The surface that this nanobody (VHH) covers on its target, a PLD-like domain-containing protein from Pseudomonadota, is made of helices and adjoining loops, where hydrophobic side chains lie among charged ones. The structures and binding effects described here all come from computation, and none should be taken as an experimental result.

Target sequence: MWGGESGGSHFFPREMETIRTRRRSSNPKPLEAFRIAVVNAVERVWVVDEYFLMPDQGKPDDRILMILDWLHPGLVASDIRILTKAHDEINEEMLQLFQLREREINQLQARRPKQCSIQVNTRLKVGFDFIHDRFAILDDELWHFGATVGGFHASVNAASRGWCAIDSGAIEFFEMAWDKCKGK

Starting nanobody: EVQLLESGGGLVQPGGSLRLSCAASGFTFKTYSMSWVRQAPGKGPEWVSGISAISDEIYYADSVKGRFTISRDNSKNTLYLQMNSLRAEDTAVYYCARTFLLTEISGIDYRGQGTLVTVSS

Residues are numbered sequentially along each chain, not by an antibody scheme. In the starting design, the first running best, the binder's CDR1 loop lies against target Leu65, Asp69, Pro73, Leu100, Arg101 and Glu104. CDR2 covers target Asp62, Leu65 and Met66, CDR3 meets target His72 and Gly74, and both of these loops reach target Arg35.

## Trial 1: Y32Q and I54R

With Y32Q in CDR1 and I54R in CDR2, the modelled interaction gets much weaker. Binder Tyr32 ordinarily rests against target Pro73 and Glu104, hydrogen bonding to the latter, while binder Ile54 covers target Asp62, Leu65 and Met66. The variant cannot be placed reliably on the target. Losing an aromatic ring or putting a long, charged side chain on a largely hydrophobic patch could each be responsible, and the trial does not separate them.

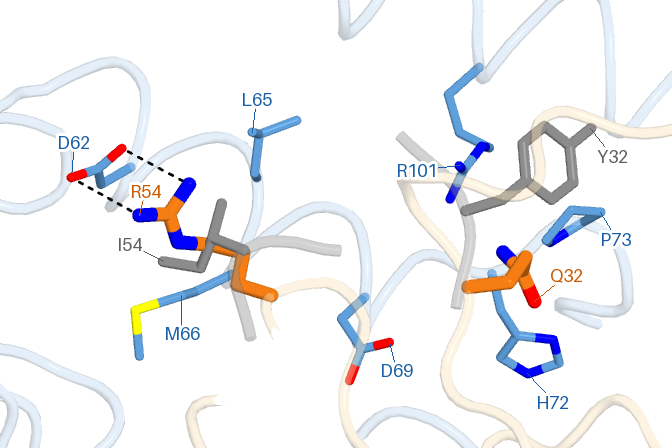
Y32Q and I54R near target Asp62, Leu65, Met66 and Pro73, with old side chains in gray, new ones in orange and target residues in blue. These views use one predicted model apiece and draw its polar contacts as dashes; a bond that most other predictions lack is treated as absent in the text.

## Trial 2: F100L

The CDR3 mutation F100L is expected to hurt. Binder Phe100 lies against His72 and Gly74 in a target loop, and with leucine no dependable binding arrangement emerges. Since leucine is also hydrophobic, the ring's size or flat shape probably matters.

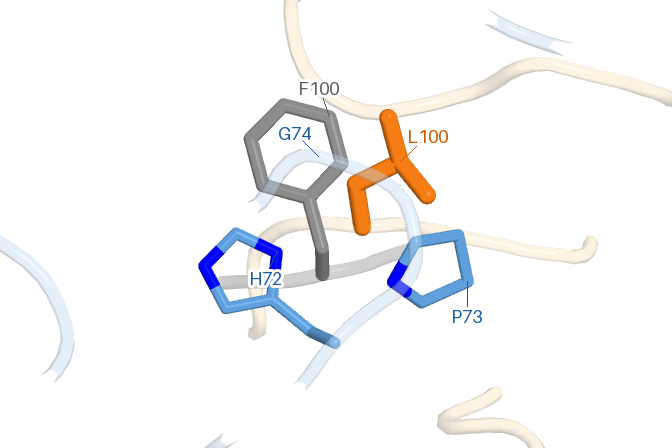
F100L beside target His72, Pro73 and Gly74.

## Trial 3: F100T

F100T, at the same position, makes the modelled interaction much weaker than that of the running best. Its placement is too uncertain to show what replaces the ring's contacts with target His72 and Gly74. Threonine is smaller and more polar than leucine, so it plausibly covers this loop even less well.

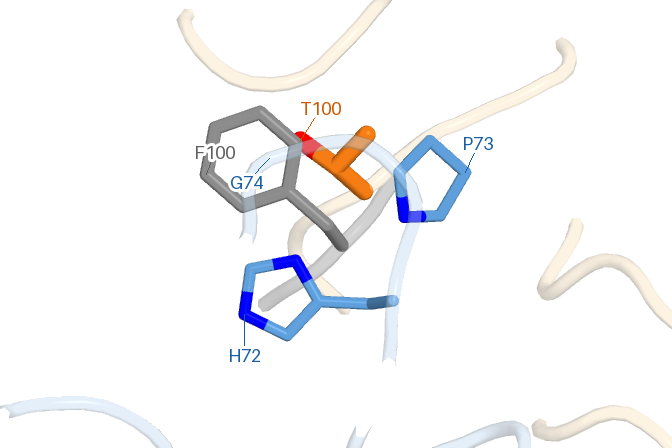
F100T with the target loop residues His72, Pro73 and Gly74.

## Trial 4: K30L and D109Y

Together, K30L in CDR1 and D109Y in CDR3 are expected to hurt. Binder Lys30 only grazes target Leu65, and binder Asp109 is equally marginal against target Leu108, yet the variant yields no trustworthy complex. Such light contacts do not explain the loss, and neither mutation can be singled out.

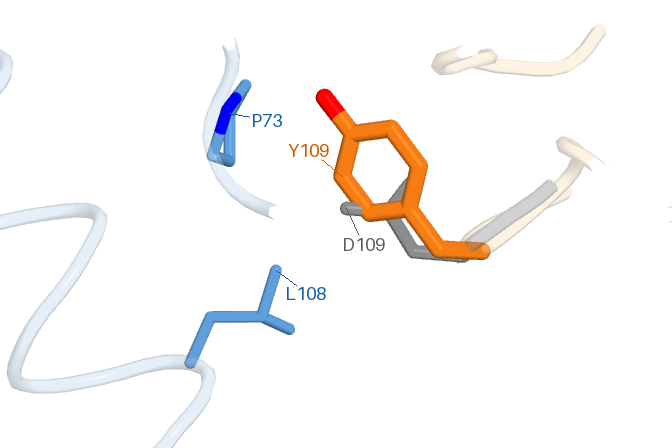
D109Y near target Pro73 and Leu108.

## Trial 5: E104T

E104T in the binder's CDR3 leaves the modelled interaction essentially unchanged. Neither glutamate nor threonine holds a lasting contact with the target, which is consistent with a position outside the interface. The mutation is not carried forward.

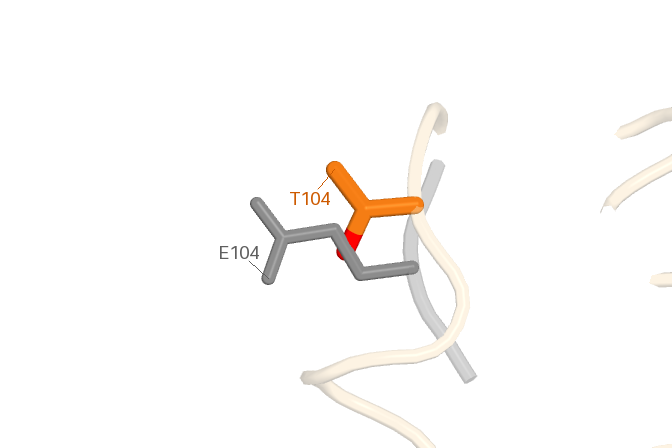
The binder mutation E104T, with no target residue near enough to be drawn.

## Trial 6: S33H

The modelled interaction gets much weaker with S33H in CDR1. Binder Ser33 hydrogen bonds to target Asp69, whereas the histidine variant has no well-defined position on the target. Histidine can form hydrogen bonds too, so the likelier difficulty is fitting its ring into a space suited to serine.

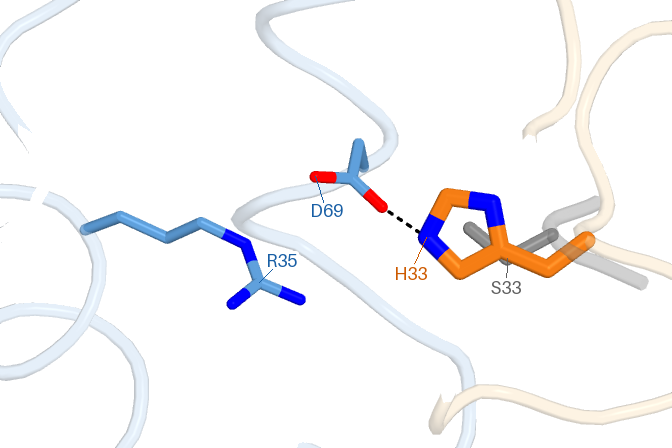
S33H near target Arg35 and Asp69.

## Trial 7: T31L

T31L, also in CDR1, is expected to hurt. Binder Thr31 sits against target Leu65 and hydrogen bonds to target Arg101 through both backbone and side chain. Leucine's contacts cannot be assigned with confidence, but it is larger and lacks the hydroxyl, which may make it a poor match for this partly polar site.

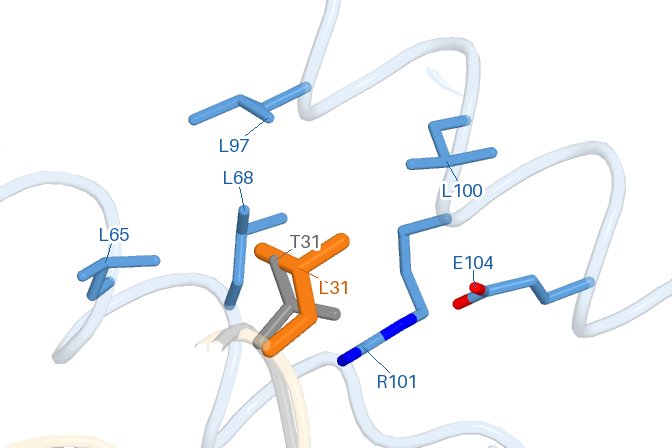
T31L among target Leu65, Leu68, Leu97, Leu100, Arg101 and Glu104.

## Trial 8: I58L and L102M

Combining I58L in CDR2 with L102M in CDR3 makes little difference to the modelled interaction. Binder position 58 has no persistent target partner with either residue. Binder Leu102 leans on target Arg35, and methionine gives up that contact, suggesting that it contributes little. The starting design remains the running best.

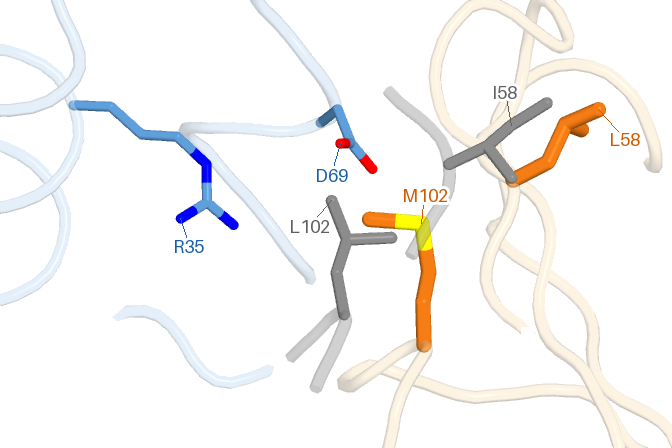
I58L and L102M with target Arg35 and Asp69.

## Trial 9: A53S and I54V

With A53S and I54V in CDR2, the modelled interaction gets much stronger. Binder Ala53 only brushes target Leu65 and Asp69. Serine in its place hydrogen bonds to the backbone of target Leu65, and to target Asp69 through both its own backbone and its side chain. Binder Val54, though smaller than isoleucine, still covers target Asp62, Leu65 and Met66.

Elsewhere, target Asp69 loses its hydrogen bond to binder Ser33 and now has the negative charge of binder Asp56 close by. The new hydrogen bonds plausibly outweigh these costs, although the contributions of the two mutations are not isolated. Both are carried forward in the new running best.

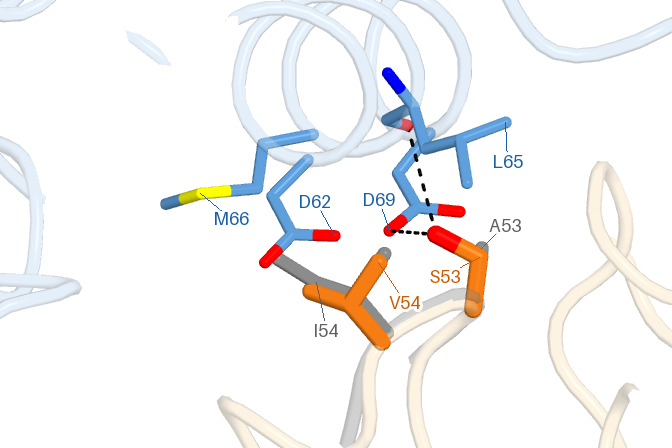
A53S and I54V against target Asp62, Leu65, Met66 and Asp69.

## Trial 10: F100Y

F100Y in CDR3 is expected to hurt considerably. In the running best, binder Phe100 lies against target His72, Pro73 and Gly74, and tyrosine keeps the same partners. Binder Ser33 regains its bond to target Asp69, while binder Thr28 loses contact with target Leu100. These shifts do not readily explain so large a loss, though the added hydroxyl may be poorly accommodated.

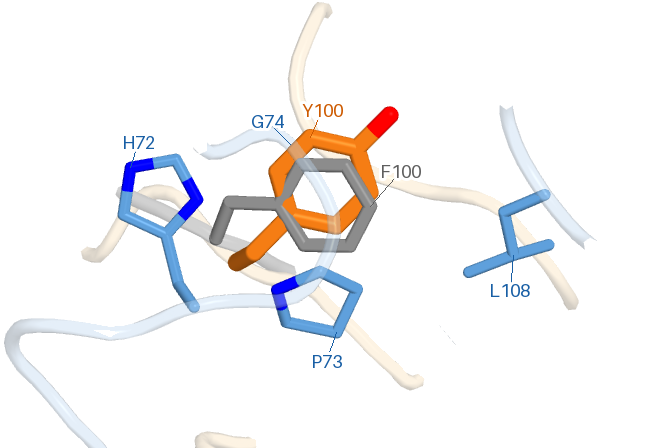
F100Y with target His72, Pro73, Gly74 and Leu108.

## Trial 11: S33H

Made on the current running best, S33H again leaves the modelled interaction much weaker. Here binder Ser33 makes only glancing contact with target Asp69, yet histidine still gives no reliable complex. This supports the inference that crowding, more than a lost serine hydrogen bond, is the difficulty.

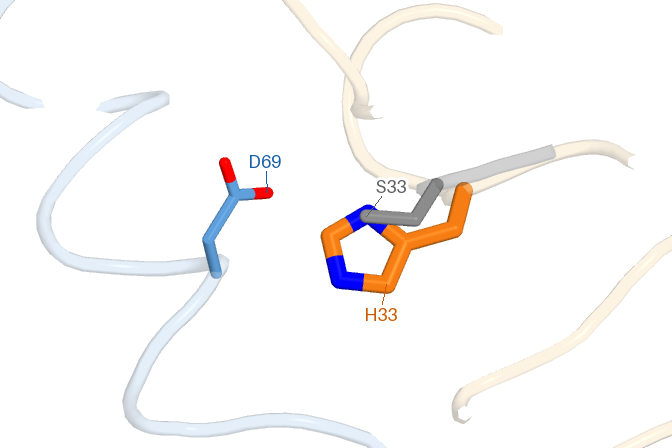
S33H beside target Asp69.

## Trial 12: Y32K and S53H

The pairing of Y32K in CDR1 with S53H in CDR2 is expected to hurt greatly. It removes the binder ring that rests on target Pro73 and Glu104, along with the serine that bonds to target Leu65 and Asp69. The variant's own contacts are uncertain. Flexible lysine may be a poor substitute for the ring, and histidine may be too large so near the helix, but their effects cannot be told apart.

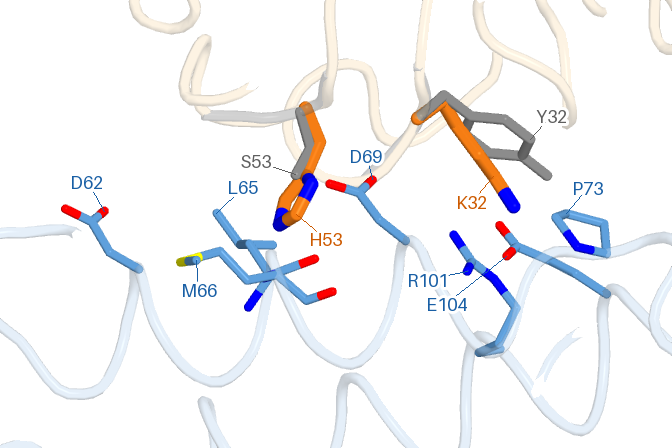
Y32K and S53H, with the variant laid onto the earlier design's pose, near target Leu65, Asp69, Pro73 and Glu104.

## Trial 13: D56N

The CDR2 mutation D56N is expected to help. Binder Asp56 touches target Met66 but sits near the like charge of target Asp69. Asparagine keeps the Met66 contact and adds one with target Asn27. Elsewhere, binder Lys30 gains a salt bridge to target Asp61, and binder Glu57 settles against target Lys29. A reasonable inference is that the amide relieves repulsion while preserving aspartate's shape and polar character. D56N joins the running best.

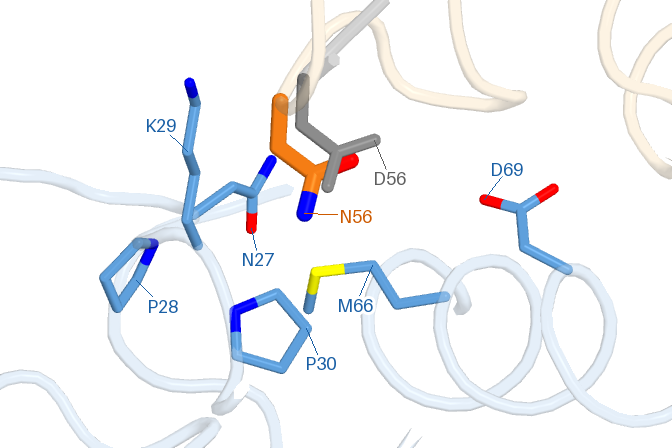
D56N among target Asn27, Lys29, Met66 and Asp69.

## Trial 14: D109I

D109I in CDR3 makes the modelled interaction weaker. The faint contact of binder Asp109 with target Leu108 disappears, and binder Thr28 parts from target Leu100. Binder Glu57 meanwhile meets target Pro30 and is no longer close to target Glu32. These mixed changes offer no clear cause, but the hydrophobic replacement gains no packing of its own.

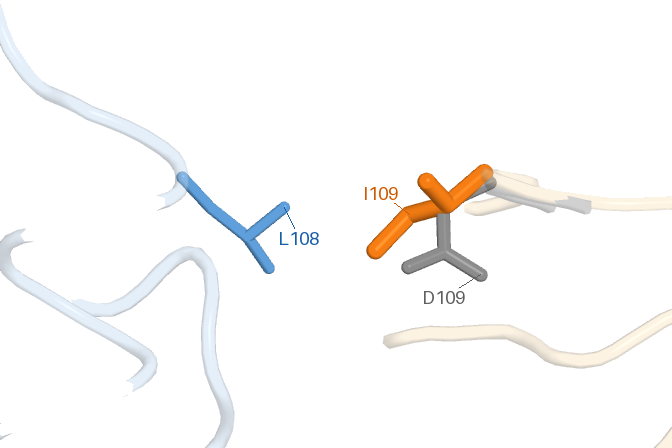
D109I near target Leu108.

## Trial 15: N56L

With N56L in CDR2, the modelled interaction gets much weaker. Leucine touches target Asn27 and Met66 just as asparagine does, but the salt bridge between binder Lys30 and target Asp61 is lost. Since both side chains are neutral, removing the charge is evidently not enough, and the amide's polarity or shape probably matters too.

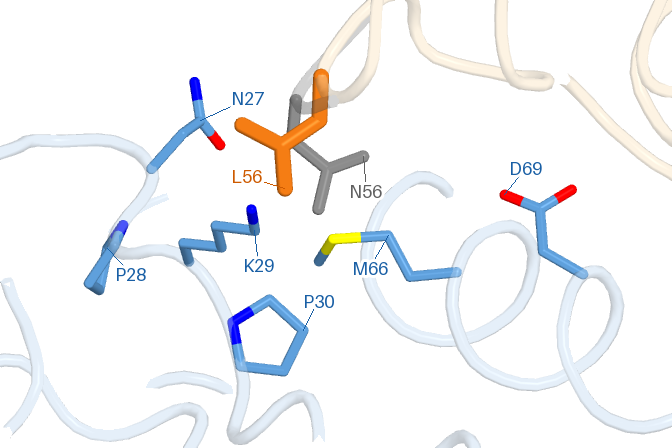
N56L with target Asn27, Lys29, Met66 and Asp69.

## Trial 16: E57D and T99F

E57D in CDR2 and T99F in CDR3 are together expected to hurt. Binder Glu57 lies against target Lys29, near the like charge of target Glu32. Aspartate keeps the Lys29 contact, adds a salt bridge to it and avoids that like charge. Binder position 99 has no stable target contact before or after.

Binder Ser33 and Tyr59 gain hydrogen bonds to target Asp69 and Glu32, respectively, and binder Phe100 reaches target Leu108, while binder Thr28 loses target Leu100. These mostly favorable changes do not explain the outcome. The added ring might disturb CDR3, but neither mutation is tested alone, and neither is kept.

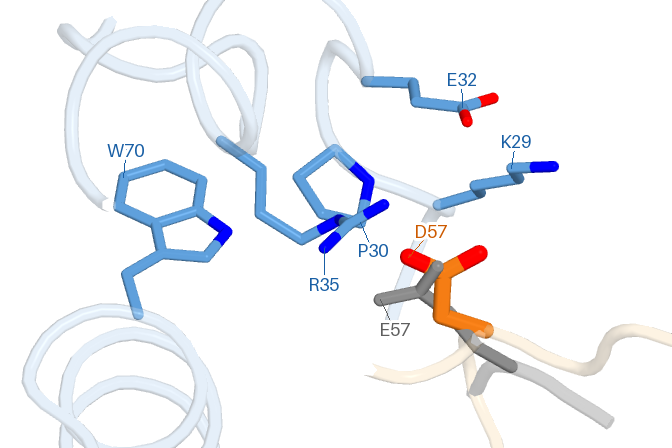
E57D near target Lys29, Pro30, Glu32, Arg35 and Trp70.

## The final design and what the target favors

The best design overall is that of trial 13, carrying A53S, I54V and D56N. Its modelled interaction is much stronger than that of the starting design, and its interface is predicted with confidence.

Final nanobody: EVQLLESGGGLVQPGGSLRLSCAASGFTFKTYSMSWVRQAPGKGPEWVSGISSVSNEIYYADSVKGRFTISRDNSKNTLYLQMNSLRAEDTAVYYCARTFLLTEISGIDYRGQGTLVTVSS

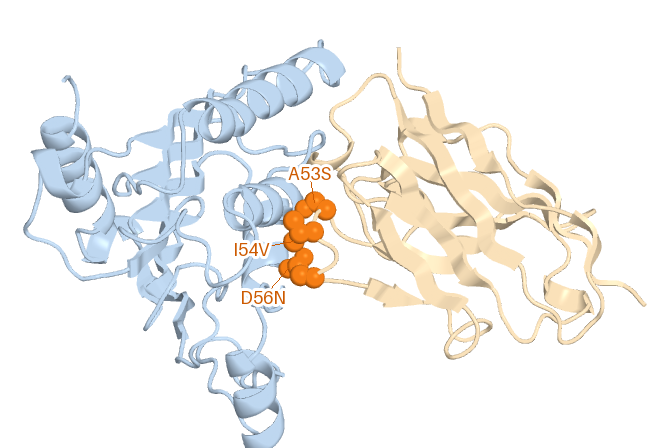
The whole final complex, with the target in pale blue, the binder in pale orange and the side chains that differ from the start as orange spheres.

In the binder's CDR2, the predictions favor compact side chains: a small hydrogen-bonding serine at 53 for target Asp69 and the Leu65 backbone, paired with a hydrophobic valine at 54 over target Asn27, Asp62, Leu65 and Met66. At binder position 56 they prefer a neutral amide to either aspartate or leucine.

In CDR1 they favor keeping binder Thr31 for target Leu65 and Arg101, aromatic Tyr32 for target Pro73 and Glu104, and a small residue at 33. The salt bridge from binder Lys30 to target Asp61 and the contact of binder Thr28 with target Leu100 also appear worth preserving, though the evidence is indirect. In CDR3, phenylalanine at 100 suits the target loop from His72 to Gly74 better than leucine, threonine or tyrosine, while binder positions 102 and 104 appear tolerant of the changes tried.

The predictions argue against histidine at binder position 33, leucine at 31 and isoleucine at 109 and, from paired mutations only, against bulky or charged replacements at 53 and 54. Overall, they favor small, uncharged polar groups around target Asp69, flanked by well-fitted hydrophobic and aromatic contacts.